Side-chain replacements in an antibody Fv against a Bacillaceae general stress protein

The target is a general stress protein from Bacillaceae, or possibly one domain of it: MSLIQLQNEQDWNLVKEQKKRLIIMKNSTTCPVSHEAFKEYQKFASENEEETLYYLNVQDSRPLSNLIADQTGVKHESPQVLIFEDDTVVWHDSHWNITNKKLTQANEKTKA

The starting Fv has a heavy chain (HC) and a light chain (LC), each numbered sequentially: VH: QVQLVQSGGGLVKPGGSLRLSCAASGFTEDEELDSWIRQAPGKGLEWVSDIIGDGGSKEYADFVKGRLTISRDNVKNSMYLHMNSLRVEDTAVYYCARYTDDRQVWGQGTLVTVSA VL: EIVMTQSPGTLSLSPGETATLSCRASQMDEENWVAWYQQRRGQAPRLLIYGASNRATDTPDRFRGSGSGTDFILTISRLEPEDFAVYYCQYYYNLTWTFGQGTKLEIK

All structures and outcomes here are computed by a predictive model, not measured.

The first mutant is HC L33F + LC Y50L. HC L33, in CDR-H1, rests against target V33, and the framework residue LC Y50 against target T30. The mutant ranks lower than the starting design, which remains the parent. Both new side chains keep those partners, but HC I52 loses target V33. The larger phenylalanine may crowd its neighbor, though either replacement could be responsible.

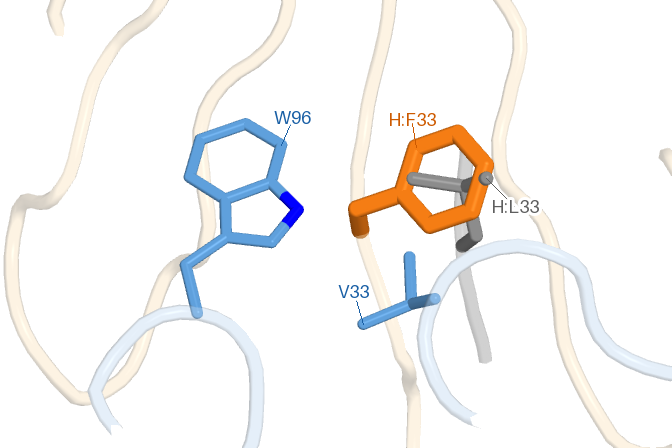
HC L33F beside target V33 and W96, with the old side chain gray, the new one orange and target residues blue. Dashes in these pictures mark polar contacts in a single prediction; a bond that most other predictions lack is treated as absent in the text.

Next comes HC D30S + HC Y99W + LC L95K. HC D30 in CDR-H1 grazes target H76, HC Y99 in CDR-H3 lies on target P32, and LC L95 in CDR-L3 meets target W96. Predicted affinity is higher, and this mutant becomes the parent. HC W99 spreads over target T30, C31 and P32, LC K95 still meets target W96, and HC S30 skims target H76, E77 and S78. Broader aromatic coverage and the removal of an acid near target E77 may both help, but their effects are not separated.

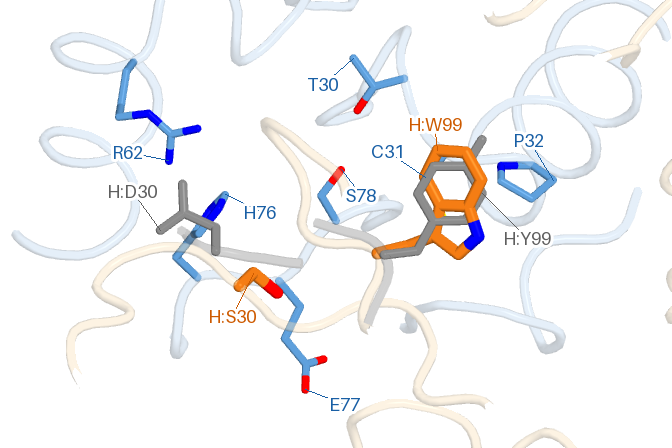
HC Y99W and HC D30S with target T30, C31, P32, H76, E77 and S78.

HC I52T changes a CDR-H2 residue that touches target V33, H95 and W96. The mutant ranks higher and is carried forward. Threonine gives up target V33 but keeps the other two, while HC L33, HC D50 and HC S57 gain contact with target W96. A smaller side chain probably lets its neighbors settle around that tryptophan.

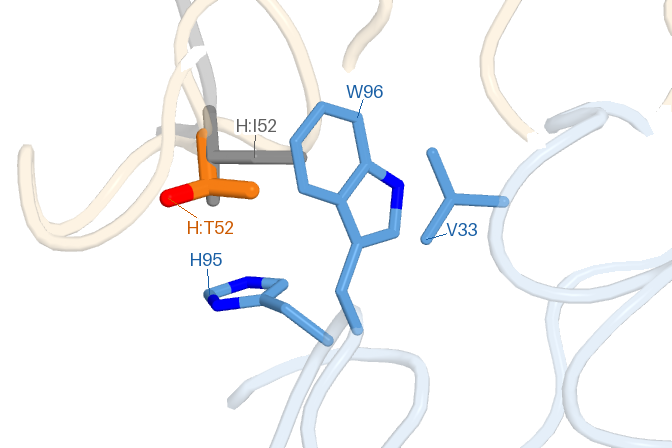
HC I52T with target V33, H95 and W96.

HC T52R puts arginine in place of the threonine lying against target H95 and W96. By the model, this mutant is far less likely to bind. Arginine reaches the same pair, but HC D54 loses target H95 and LC Y92 loses a hydrogen bond to target W96. A long, charged side chain seems to disturb the surrounding fit.

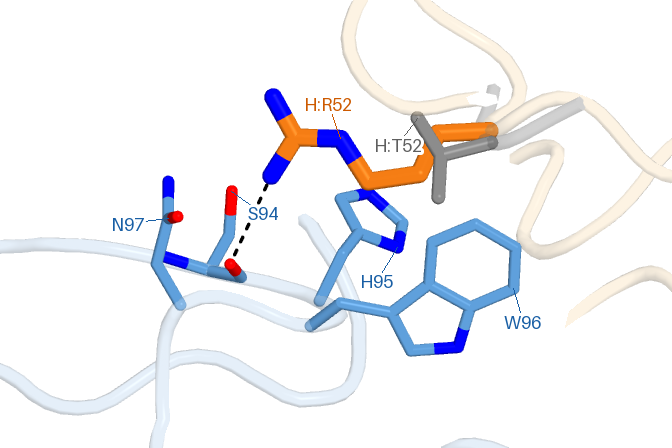
HC T52R with target S94, H95, W96 and N97.

In HC S30T + LC Y50R, the original serine brushes target H76, E77 and S78, and the tyrosine touches target T30. Predicted affinity is about the same, so the parent stays. Threonine sits more firmly on target H76, and arginine maintains the contact with target T30. Both positions appear to allow some variation, unless opposing effects cancel.

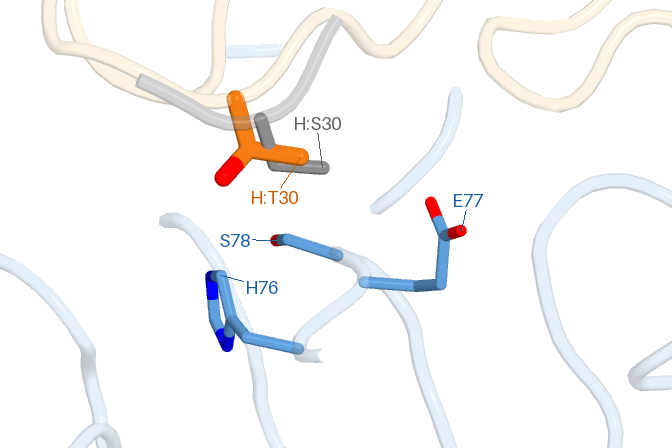
HC S30T with target H76, E77 and S78.

HC D101N + HC D102W replaces two acids in CDR-H3. HC D101 forms a salt bridge with target R62, a hydrogen bond to target H76 and backbone hydrogen bonds to target S28 and Q59. HC D102 only grazes target S28, T30, Q59 and R62. The pair ranks lower. Asparagine preserves the hydrogen bonds and tryptophan leans on target Q59, but the salt bridge is gone. Losing negative charge beside target R62 is a plausible cause, although the added bulk may also matter.

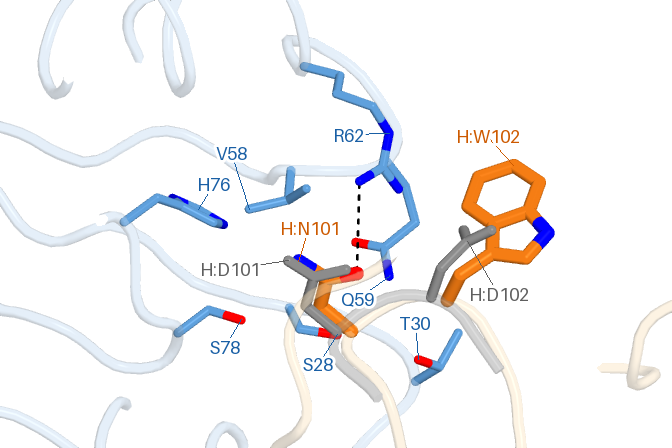
HC D101N + HC D102W with target S28, Q59, R62 and H76.

HC D101E lengthens the acid that pairs with target R62 and bonds to target H76. Predicted affinity is higher, making this the new parent. Glutamate retains the earlier bonds and adds one to target S78, while HC D102 gains a hydrogen bond to target Q59 and its own salt bridge with target R62. The extra reach, with charge preserved, likely lets both acids engage this polar patch.

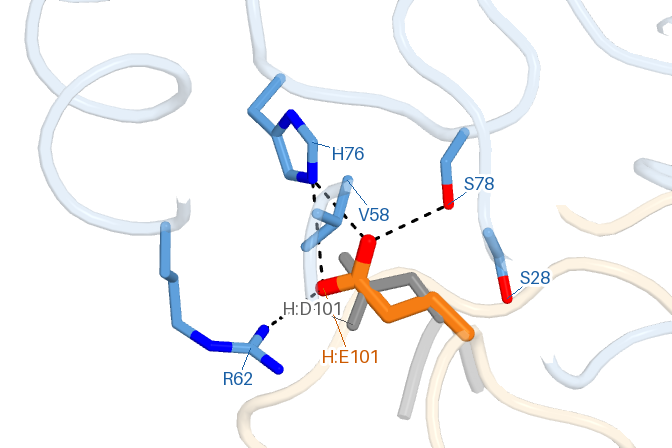
HC D101E with target S28, V58, R62, H76 and S78.

LC W33L alters the CDR-L1 tryptophan that covers target P32 and H35. The model finds this mutant less likely to bind. Leucine touches both residues, yet LC D29 loses a salt bridge with target K39, and LC E31 a backbone hydrogen bond to target H35. The broad ring may help hold the rest of its loop against this helix.

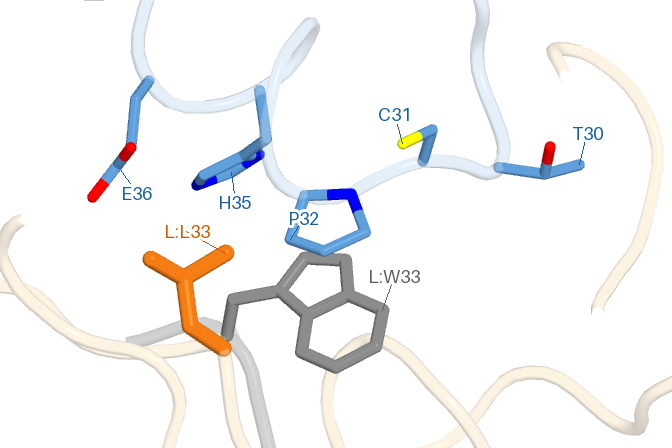
LC W33L with target P32, H35 and E36.

In HC T100H + LC E30R, the CDR-H3 threonine scarcely reaches target C31, and the CDR-L1 glutamate has no lasting target contact. The mutant ranks far lower. Histidine finds no stable partner, and arginine brushes target K39. Despite new hydrogen bonds elsewhere, the links from LC D29 to target K39 and from HC D102 to target Q59 disappear. Charge reversal near the lysine or a shift in CDR-H3 could be the cause, but the contacts do not settle which.

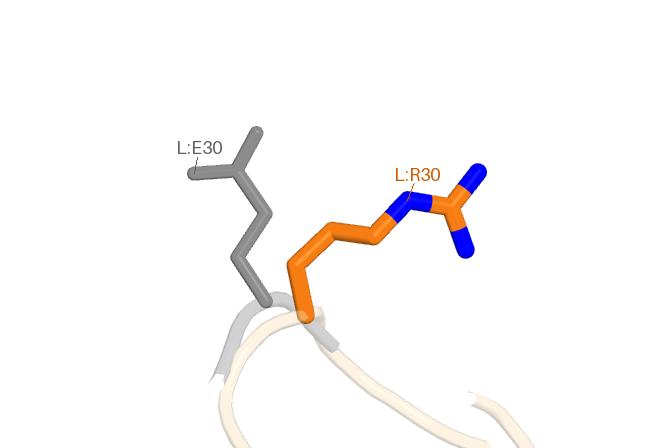
LC E30R, with no target residue close enough to be drawn.

HC S57R replaces a CDR-H2 serine that borders target W96. Predicted affinity is lower. Arginine keeps that contact and adds a hydrogen bond to target N97, but it also approaches target K102. Repulsion between the positive charges probably outweighs the new bond.

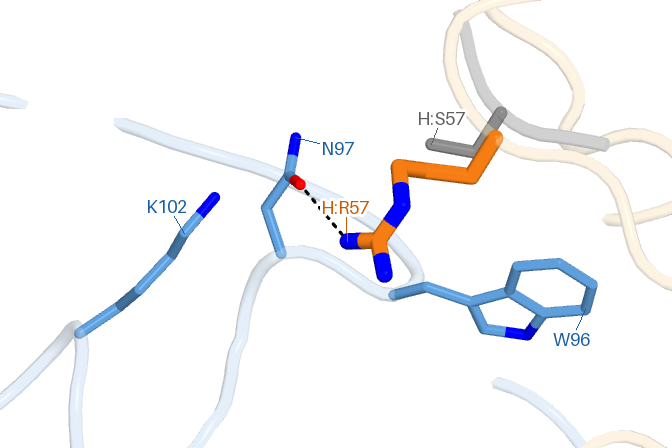
HC S57R with target W96, N97 and K102.

HC K58V changes the adjacent lysine, which makes only glancing contact with target W96. The ranking is essentially unchanged, and the parent is kept. Valine is just as peripheral, suggesting that this side chain contributes little to the interface.

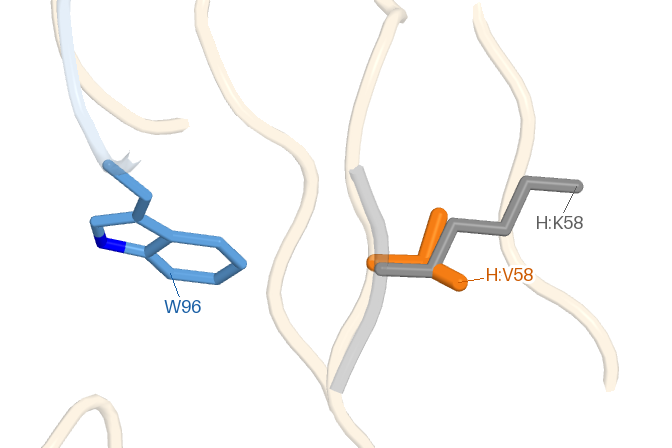
HC K58V with target W96.

HC S30D + LC K95L restores two starting residues. In the parent, the serine hydrogen-bonds to the backbone of target S78, and the lysine lies along target W96. Predicted affinity is far lower. Both contacts survive, and aspartate also bonds to target H95, but it presses against the like-charged target E77. HC D50 loses target W96, and HC T52 and HC D54 lose target H95. Acid repulsion may displace the heavy chain, though the leucine could share the blame.

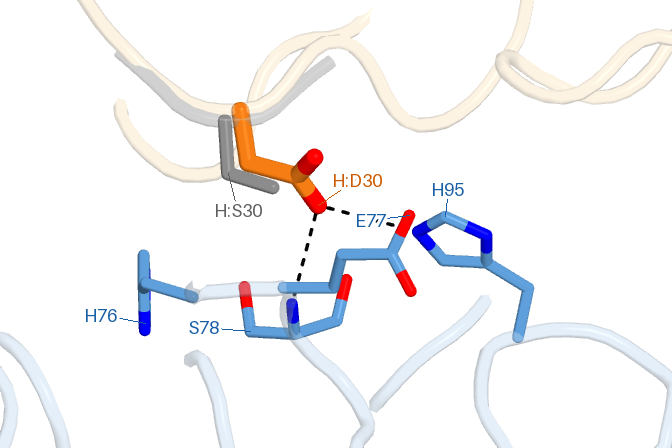
HC S30D with target H76, E77, S78 and H95.

HC T52Y + LC D29Q + LC K95N involves three loops. The threonine touches target H95 and W96, the CDR-L1 aspartate pairs with target K39, and the lysine touches target W96. This mutant ranks far below the parent. Tyrosine trades target H95 for target V33, HC D54 also loses target H95, and neither new LC residue holds a steady contact. The result fits a preference for a small residue at HC position 52, without isolating it.

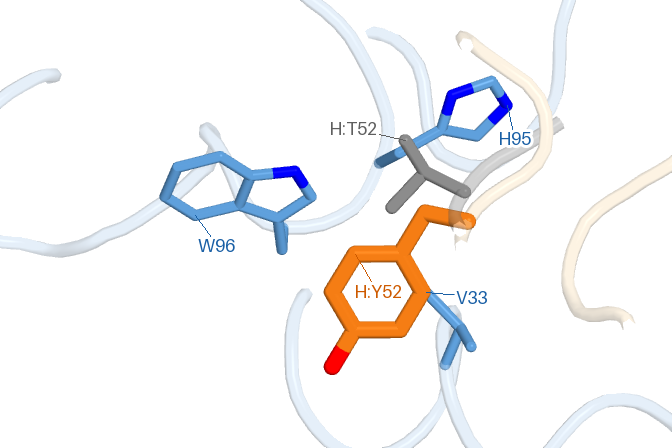
HC T52Y with target V33, H95 and W96.

In HC E31V + HC D54N, the CDR-H1 glutamate bonds through its backbone to target H95, while the CDR-H2 aspartate touches that histidine and lies near target E77. By the model, the mutant is more likely to bind, and it becomes the parent. Valine keeps the backbone bond, and asparagine adds a hydrogen bond to target H95. HC E32 gains a bond to the backbone of target S34, although LC D29 loses its salt bridge with target K39. Relief of repulsion near target E77 is a likely contributor, but neither replacement is tested alone.

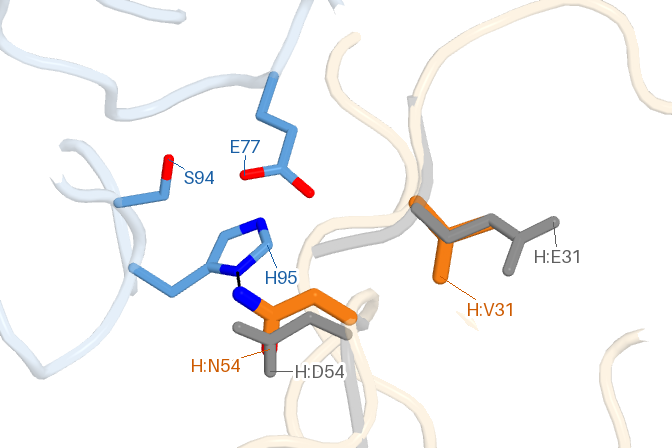
HC D54N and HC E31V with target E77, S94 and H95.

HC S30R + LC Y50W + LC Y92N replaces a serine now loosely touching target H76, E77 and S78, a tyrosine on target T30, and a CDR-L3 tyrosine that contacts target P32 and E36 and hydrogen-bonds to target W96. Predicted affinity is much lower. Arginine forms a salt bridge with target E77 but nears target K75, and tryptophan covers target T29 and T30. Asparagine retains only target P32, while HC L33, HC D50 and HC E59 all lose target W96. The loosened fit around that tryptophan may be the main cost, though no single replacement can be blamed.

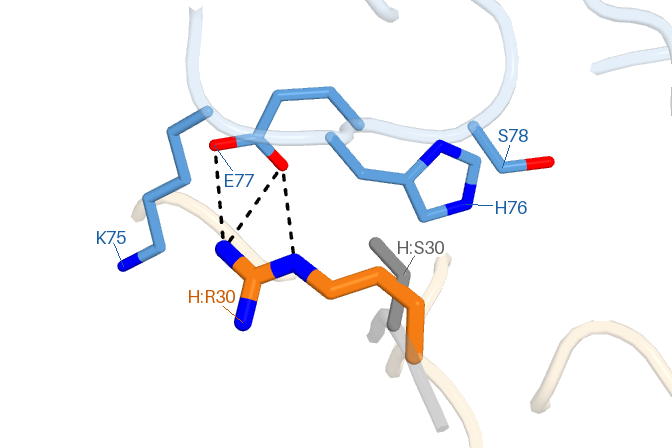
HC S30R with target K75, H76, E77 and S78.

The best design carries HC D30S + HC E31V + HC I52T + HC D54N + HC Y99W + HC D101E + LC L95K. It ranks far higher than the start, and its interface is predicted with confidence.

Its sequence is: VH: QVQLVQSGGGLVKPGGSLRLSCAASGFTESVELDSWIRQAPGKGLEWVSDITGNGGSKEYADFVKGRLTISRDNVKNSMYLHMNSLRVEDTAVYYCARWTEDRQVWGQGTLVTVSA VL: EIVMTQSPGTLSLSPGETATLSCRASQMDEENWVAWYQQRRGQAPRLLIYGASNRATDTPDRFRGSGSGTDFILTISRLEPEDFAVYYCQYYYNKTWTFGQGTKLEIK

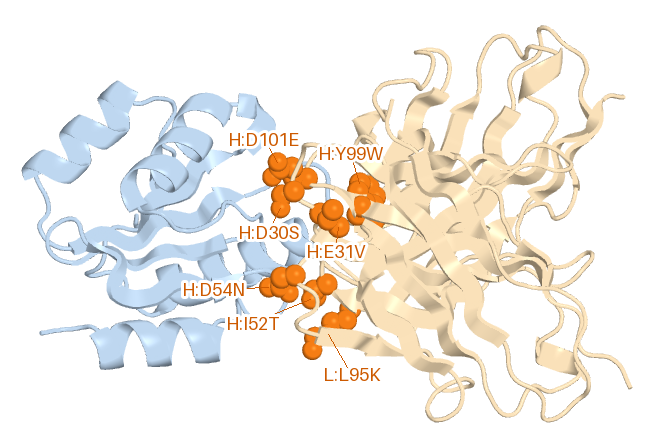
The final complex, with the target pale blue, the Fv pale orange and side chains that differ from the start as orange spheres.

Against this target, the predictions favor a close fit around target H95 and W96, with a small residue such as threonine at HC position 52 and support from HC L33, HC N54, HC S57 and LC K95. They favor large aromatics around target P32, supplied by HC W99, LC W33 and LC Y92. Target R62 is best met by acids, with glutamate preferred at HC position 101 beside HC D102, while HC E32 hydrogen-bonds to target S34 and S78.

Near target E77, the higher-ranking designs use compact, neutral polar residues at HC positions 30 and 54. The predictions argue against acids at those two positions, bulk at HC position 52, positive charge near target K102 and shrinking LC W33. An added hydrogen bond or salt bridge is no guarantee of higher predicted affinity when it comes with a nearby like charge or the loss of neighboring contacts.